Student: The target is the chemotaxis protein CheW from Sphingorhabdus soli: MERLYLIAQLAGTRVALRSSDVDSVVIVRNVTPVPQTQPHLVGLFALRSRVMTLIDARVVVGADTAAHGADGDKAIVVKVGGHAYGIIADAVEDACFLDGEELPIRGKLSPGWRAIAEAMIEHAGETVLVVNPERLVNPPLAHAA

The starting antibody Fv, numbered sequentially along each chain, is: VH: QVQLVQSGGGVVQPGRSLKLSCLASGYSITEYDMNWVKQRPGRGLEWIGRIDPDDGSTHYNQDFKDRFTISRDKSKNTLYLQMNSLRPEDTAVYYCARSNFLSLLDWGQGTLVTVSS VL: DIQMTQSPSTLSASVGDRVTITCKASENDFNLLSWYQQKPGKAPKLLIYGASTLHTGVPSRFSGSGSGTDFTLTISSLQPDDFATYYCGQHLDGLFTFGQGTKVEVK

Predicted structure:
């Protein structure tokens, strides 16, 4: 059976997220900055009665040292541990069913990408990483810092 | 086969309440979000809200949030819409539908609610 | 707020015609749009998701295209079963929103 994926760019890299991990896509507005000890946290975003913590994937994978403002960006909403988080995306490109199997990761990845990627899958003649949103929210490398 | 079978409609007077049901079969309702959609006679589709049946969290179109409540019973594989303080403009067919993050996938057959004196 | 505008509101066509329906989204610059078909007295059905991908069991005469804010549903050769109302829809900002519908009726 085919599985639905959201195709997005995170930190300049095209990735796939499994539909079962994705709650929705939102447009970020009026981010509330918070003092923080974790560099990947952008701030809080309230959408009506829902509050979510915004995550900068660039910091998680080591492409940047500190989170930036996110107003006007798209975020992919995921639930982790009963809480909503928004993963800031450079782009939200496509949603498609892919009939290929998820394959083990082959080749070299930076430590940051290795920490969050779980598999690879073929999309449009290209191999893309399947990422785990829980690891984006709670990155193993963030604890080492 | 996924099926959503609806019940609970009817004719009611303004100001009264009504509870609609949507029985799911062919899957566990905890695997997909569940939605209610309103369609007034001769009019388009209007999304009411959705519930994540696993944790019970809800999201509403603000036009409905004050009078309509979405709930579920996981043991009965059933979705509910509680409608309070009904008005003539609530006269409509009400659909339940299951969704992923993108689309409303499977729809129930619809339930007619008529609010009139 | 998010709004979706379909054009035309009503369209008269004959069997065999090529039919084109457009949808403009007020806030969307990616391919996350769906099309639904509804026949009188029946529930809507999903036709197309992700702007261009046919749902299982949908005939190949249906196609979708577009990106960003401008999307098109095309029926390449209208069949008797295709006289219906068509809606575009989107899940963005925690809301499902629909266009106002396009009724395709017999000429």
């Amino acid at each position: 059976m085919e599985r639905l994926y959201l195709i997005a760019q995170l930190a300049g890299t095209r990735v796939a997220l499994r539909s079962s991990d994705v709650d929705s896509v939102v447009i970020v507005r009026n981010v509330t900055p918070v003092p923080q000890t974790q560099p990947h946290l952008v701030g809080l975003f309230a959408l009506r009665s829902r509050v979510m913590t915004l995550i900068d994937a660039r910091v998680v994978v080591g492409a940047d040292t500190a989170a930036h403002g996110a107003d006007g960006d798209k975020a992919i909403v995921v639930k982790v541990g009963g809480h909503a988080y928004g993963i800031i995306a450079d782009a939200v490109e496509d949603a498609c069913f892919l009939d290929g199997e998820e394959l083990p990761i082959r080749g070299k990845l930076s430590p940051g990408w290795r920490a969050i990627a779980e598999a690879m899958i073929e999309h449009a003649g290209e191999t893309v990483l399947v990422v785990n949103p829980e690891r984006l929210v709670n990155p193993p490398l963030a604890h080492a810092a | 086969q996924v099926q959503l079978v609806q019940s609970g409609g009817g004719v009611v007077q303004p100001g009264r309440s009504l509870k609609l049901s949507c029985l799911a079969s062919g899957y566990s309702i905890t695997e997909y979000d569940m939605n209610w959609v309103k369609q007034r006679p001769g009019r388009g589709l209007e999304w009411i809200g959705r519930i994540d049946p696993d944790d019970g969290s809800t999201h509403y179109n603000q036009d409905f949030k004050d009078r309509f409540t979405i709930s579920r019973d996981k043991s009965k594989n059933t979705l509910y819409l509680q409608m309070n303080s009904l008005r003539p403009e609530d006269t409509a067919v009400y659909y339940c539908a299951r969704s992923n993050f993108l689309s409303l996938l499977d729809w129930g057959q619809g339930t007619l609610v008529t609010v009139s004196s | 707020d998010i709004q979706m505008t379909q054009s035309p509101s009503t369209l008269s066509a004959s069997v065999g015609d090529r039919v084109t329906i457009t949808c403009k989204a007020s806030e969307n610059d990616f391919n996350l749009l769906s099309w639904y078909q509804q026949k009188p007295g029946k529930a809507p059905k999903l036709l197309i998701y992700g702007a261009s991908t046919l749902h299982t069991g949908v005939p190949s005469r249906f196609s979708g295209s577009g990106s960003g804010t401008d999307f098109t549903l095309t029926i390449s050769s209208l069949q008797p079963d295709d006289f219906a109302t068509y809606y575009c829809g989107q899940h963005l900002d925690g809301l499902f929103t629909f266009g106002q519908g396009t009724k395709v009726e017999v000429k």

Tutor: All structures here, and all gains or losses in binding, are computed rather than measured.

Student: The first design has light Y49N and L95P. Framework Y49 rests on target F97, and L95 on target R48. Is it predicted to bind worse than the start?

Tutor: Yes, far worse, with no reliable placement on the target. Losing the aromatic contact or constraining light CDR3 with proline could be responsible. The start remains our template, the best design so far.

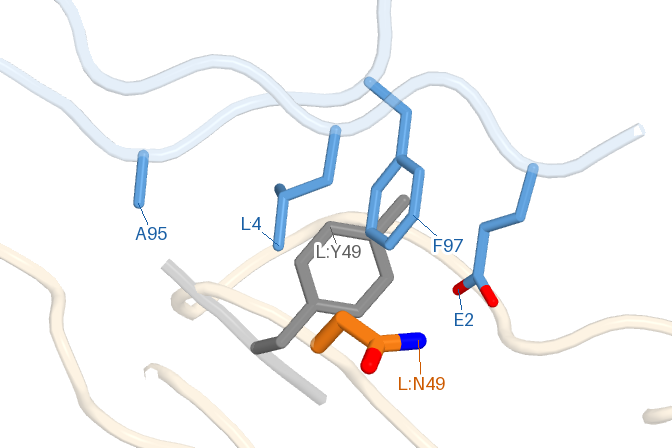
Light Y49N near target A95 and F97, with the old side chain gray, the new one orange and target residues blue. These views use one predicted model apiece and draw its polar contacts as dashes; the text counts only contacts that most of the models share.

Student: Next come heavy F101T and light L92I. F101, in heavy CDR3, nestles among target L4, L6, S19, V22 and A95; L92 meets target V25 and I27. What is predicted for complex formation?

Tutor: It is strongly disfavoured. T101 hydrogen-bonds to the target backbone at S19 and V22, while I92 only grazes V25. Those bonds probably cannot repay the lost hydrophobic contact.

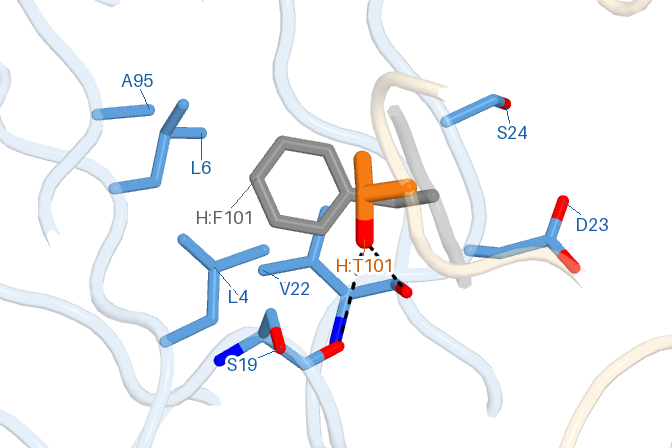
Heavy F101T among target L4, L6, S19 and V22.

Student: Are light F30L, T53H and D93Y likely to make it stickier? F30 touches target V25, K74 and V92; T53 has no steady partner. D93 bonds to the target backbone at V25, I27 and R48, touches L47 and pairs with R29.

Tutor: Yes, likely stickier, and this becomes the template. L30 keeps the same partners, and H53 hydrogen-bonds to target D94 and touches C96. Y93 loses the salt bridge but keeps the V25 bond and covers V26, I27 and L47. The added coverage may help, though no mutation is isolated.

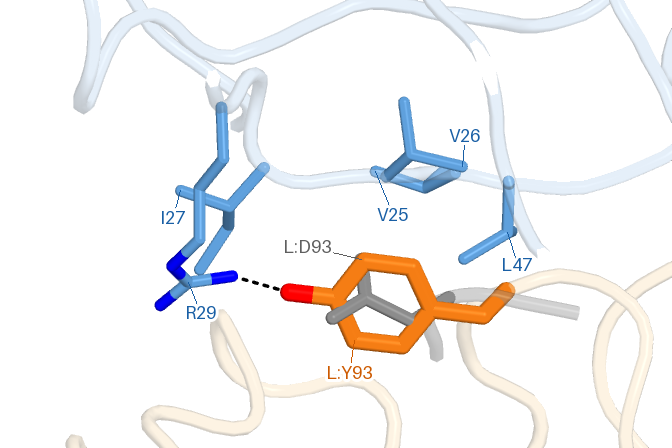
Light D93Y beside target V25, V26, I27 and L47.

Student: Take heavy D55N and F101N with light L92R and L95M. D55 pairs with target K79, F101 fills its hydrophobic patch, L92 brushes target V25, and L95 meets target R48. The predicted consequence?

Tutor: Decline. It is steep, and no dependable complex emerges. Removing a salt bridge and making hydrophobic positions polar could both contribute.

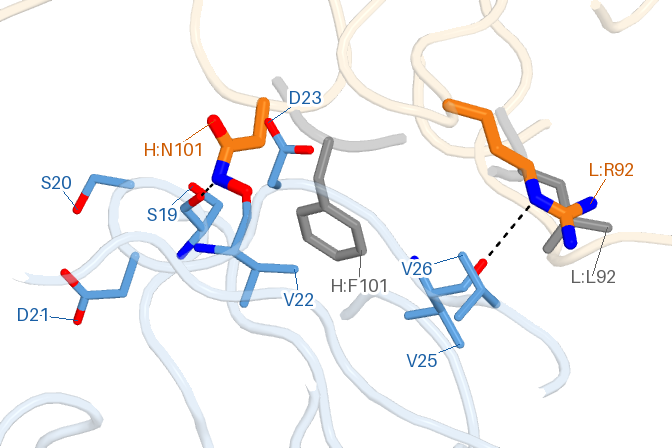
Heavy F101N and light L92R near target S19, V22 and V25.

Student: Light N28 and G50 only graze target I27 and A95, respectively. Would N28T and G50I make the binder better?

Tutor: Probably not; it looks far worse. T28 changes little. I50 presses against target D94 and A95, while heavy F101 loses A95 and light Y49 loses F97. The added bulk may displace its neighbours.

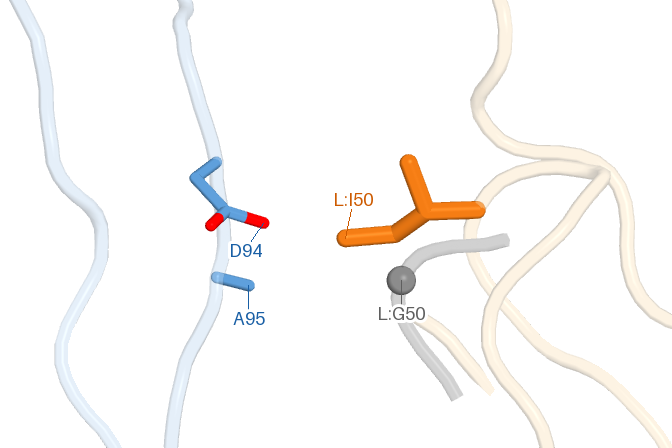
Light G50I beside target D94 and A95.

Student: Consider heavy F101L with light N31L, H53T and L92Y. F101 occupies its patch, H53 bonds to target D94, and N31 and L92 skim target E93 and V25. A predicted upgrade or downgrade?

Tutor: A large downgrade, without a trustworthy pose. Leucine may underfill the patch, but H53's contacts are sacrificed too, so the cause is uncertain.

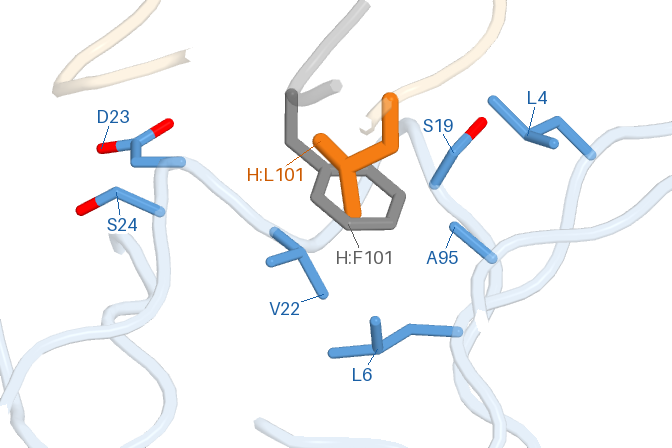
Heavy F101L near target L4, L6, V22 and A95.

Student: Now heavy D52T and F101Y with light G50P and L95Y. D52 pairs with target K79, F101 sits in its patch, G50 brushes target A95, and L95 meets target R48. Is predicted binding worse than the template's?

Tutor: Yes, much worse. T52 loses the salt bridge, Y101 loses target L4 and A95, P50 makes only glancing contact, and Y95 finds no steady partner. Even an added hydroxyl may suit the patch poorly, though these losses are inseparable.

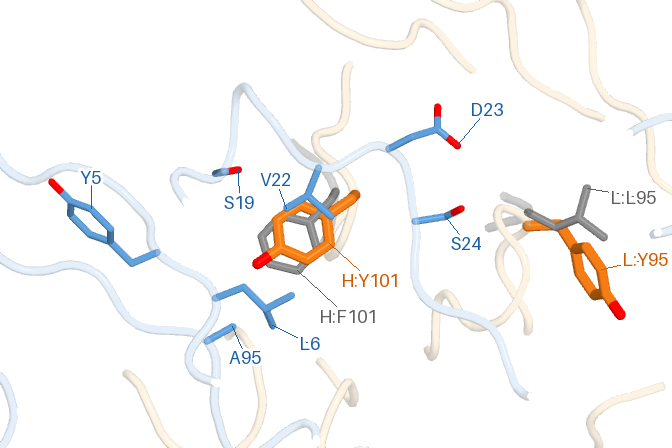
Heavy F101Y and light L95Y, with target L6, S19 and V22.

Student: How should heavy S57N and L102R with light L30I and L95F affect complex formation? On the target, S57 bonds to K79, L102 touches A95, L30 meets V25, K74 and V92, and L95 meets R48.

Tutor: It is predicted to be strongly disfavoured, with no settled pose. Arginine beside the hydrophobic patch is one suspect.

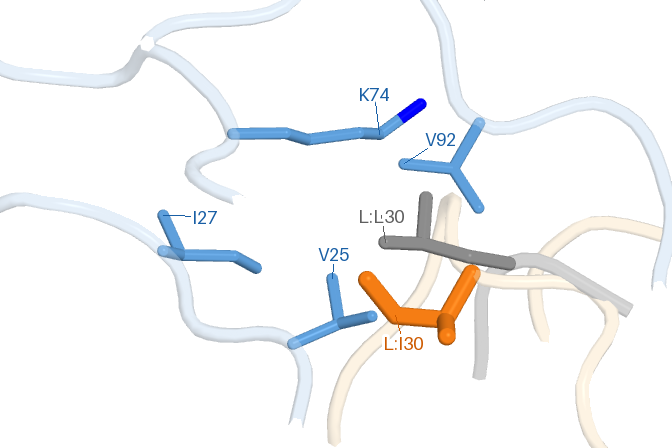
Light L30I near target V25, K74 and V92.

Student: Are heavy F101L and light Y93Q and G94K likely to add stickiness? F101 holds its patch, Y93 covers target V26, I27 and L47, and G94 skims target S24 and R50.

Tutor: No, it is likely far less sticky, and its placement is uncertain. Both aromatic rings go, and lysine near target R50 may be repelled.

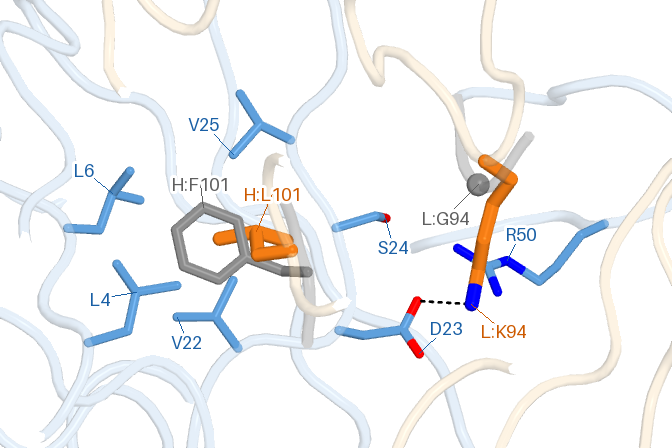
Heavy F101L and light G94K near target L6, V22, S24 and R50.

Student: Heavy N100 touches target L4, and light E27 pairs with target R29. A verdict on the predicted effect of N100T with E27L?

Tutor: Decline. T100 still touches L4, but L27 has no steady partner, so the missing salt bridge is the likelier cause.

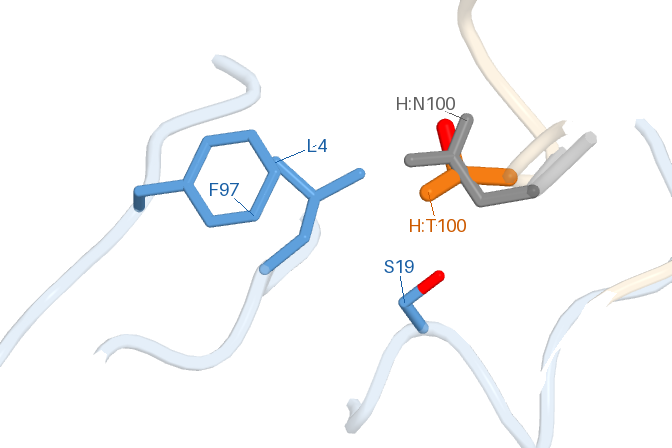
Heavy N100T near target L4, S19 and F97.

Student: Would light N28V, Y93D and L95W improve it? N28 grazes target I27, Y93 lies along target V25 to I27, and L95 meets target R48.

Tutor: Probably not; it looks about unchanged, so the template stays. V28 loses contact, D93 restores bonds to the target backbone, and W95 leans on R48, which also pairs with light D1. Polar contacts may offset the lost ring, so tyrosine does not appear essential.

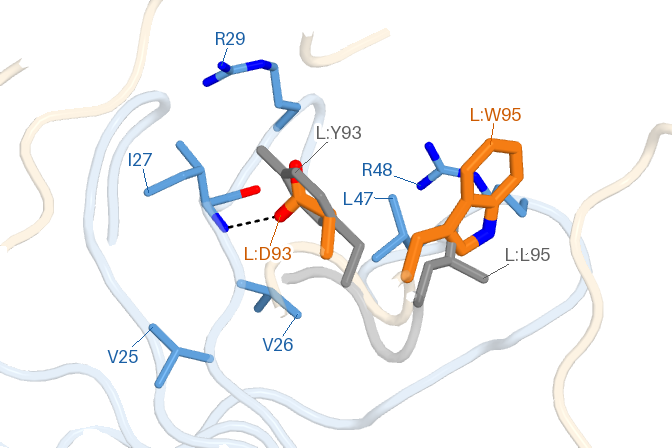
Light Y93D and L95W beside target V25, I27 and R48.

Student: Heavy L102 touches target A95, and light L95 touches target R48. Are L102V and L95E a predicted upgrade or downgrade?

Tutor: An upgrade, and both enter the template. V102 only skims target L4 and A95, while light L32 reaches A95. E95 still lies against R48 and adds a salt bridge, plausibly the main gain.

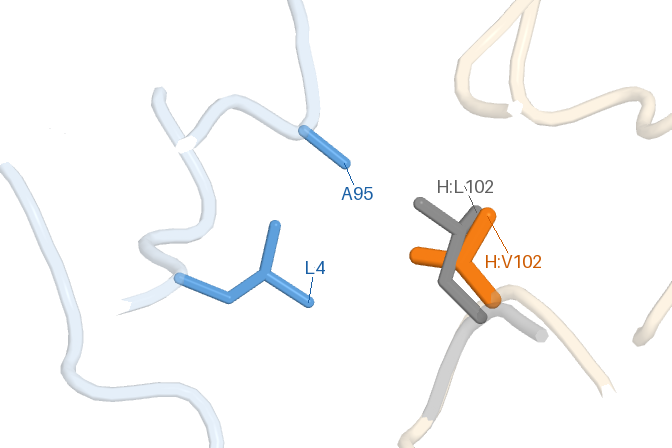
Heavy L102V beside target L4 and A95.

Student: Next are heavy N100E and F101G with light L30T and Y93K. N100 and F101 contact the target's L4 patch, L30 meets target V25, K74 and V92, and Y93 now also bonds to target R29. Is binding predicted to be worse?

Tutor: Yes, far worse, with no convincing pose. Glycine presumably empties the patch, and lysine may be repelled by R29.

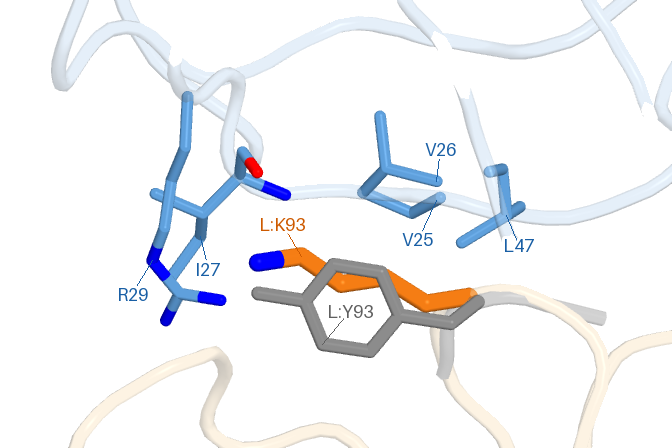
Light Y93K, laid onto the earlier design's pose, near target I27, R29 and L47.

Student: What is predicted for complex formation with heavy D54K and S57D plus light D29E and N31I? D54 and N31 lack steady partners, S57 bonds to target K79, and D29 just reaches target K74.

Tutor: It is favoured, and all four join the template. D57 pairs with target R50 and K79, and the longer E29 with K74. I31 lies against target V92, E93 and D94, though light L30 loses V25 and K74. K54 stays out of contact. Charge matching and added packing probably both help.

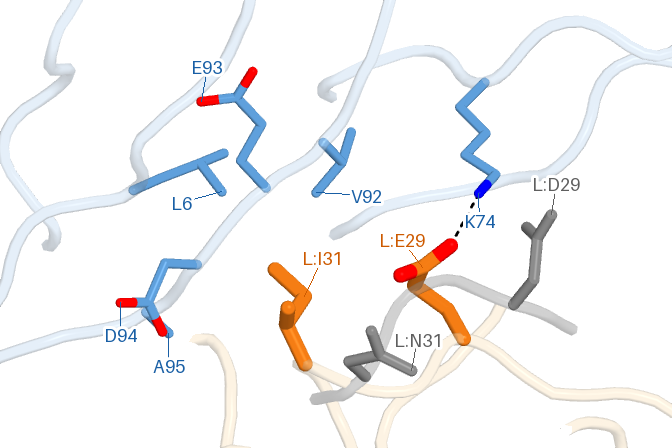
Light N31I and D29E beside target K74, V92, E93 and D94.

Student: Are heavy D57Q and light I31G and Y93I likely to be stickier? D57 and I31 hold those new contacts, and Y93 lines target V25 to I27.

Tutor: No, likely much less sticky, and the pose shifts. Q57 keeps only a hydrogen bond to target K79, G31 loses contact, and I93 meets target L47 and R48 without the V25 backbone bond. Several anchors seem to weaken together.

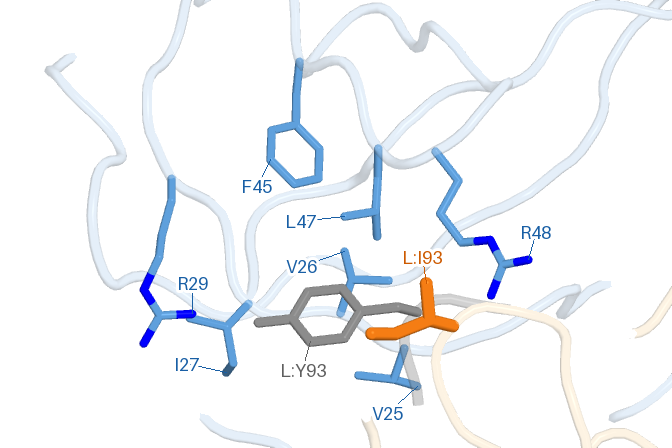
Light Y93I near target V25, L47 and R48.

Student: Light Y49 rests on target F97, and E95 pairs with target R48. What is predicted for Y49G with E95T?

Tutor: Decline. It is large, and no reliable pose is found. Losing the ring, the salt bridge or both could explain it.

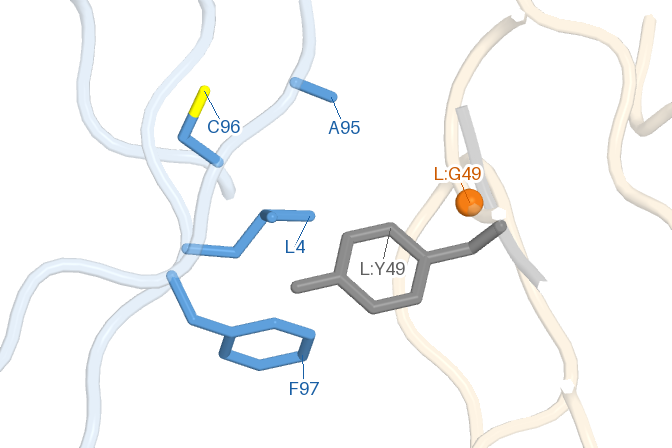
Light Y49G near target C96 and F97.

Student: Which design is best overall, and what does this target want?

Tutor: The best carries heavy D54K, S57D and L102V, with light D29E, F30L, N31I, T53H, D93Y and L95E. It is predicted to bind far better than the start, with a confident interface: VH: QVQLVQSGGGVVQPGRSLKLSCLASGYSITEYDMNWVKQRPGRGLEWIGRIDPKDGDTHYNQDFKDRFTISRDKSKNTLYLQMNSLRPEDTAVYYCARSNFVSLLDWGQGTLVTVSS VL: DIQMTQSPSTLSASVGDRVTITCKASENELILLSWYQQKPGKAPKLLIYGASHLHTGVPSRFSGSGSGTDFTLTISSLQPDDFATYYCGQHLYGEFTFGQGTKVEVK

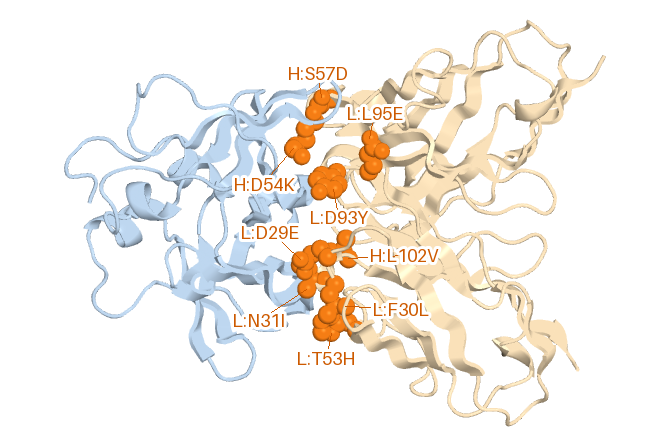
The final complex, with the target pale blue, the binder pale orange and side chains that differ from the start as orange spheres.

The predictions favor phenylalanine at heavy 101, against target L4, L6, V22 and A95, and tyrosine at light 49, against target F97. Every design replacing either fares far worse, though always alongside other mutations.

They favor acids facing the target's basic residues: heavy 52, 55 and 57 at K79, with 57 also reaching R50, and light 27, 29 and 95 at R29, K74 and R48. Heavy R50 supplies the reverse pairing with target D23.

Light 93 does best with tyrosine or aspartate, both preserving the backbone bond to target V25. Isoleucine at light 31 and histidine at light 53 appear to suit the target strand around D94.

The predictions discourage enlarging light G50, removing salt bridges, and placing lysine at light 93 or 94, near the target's arginines.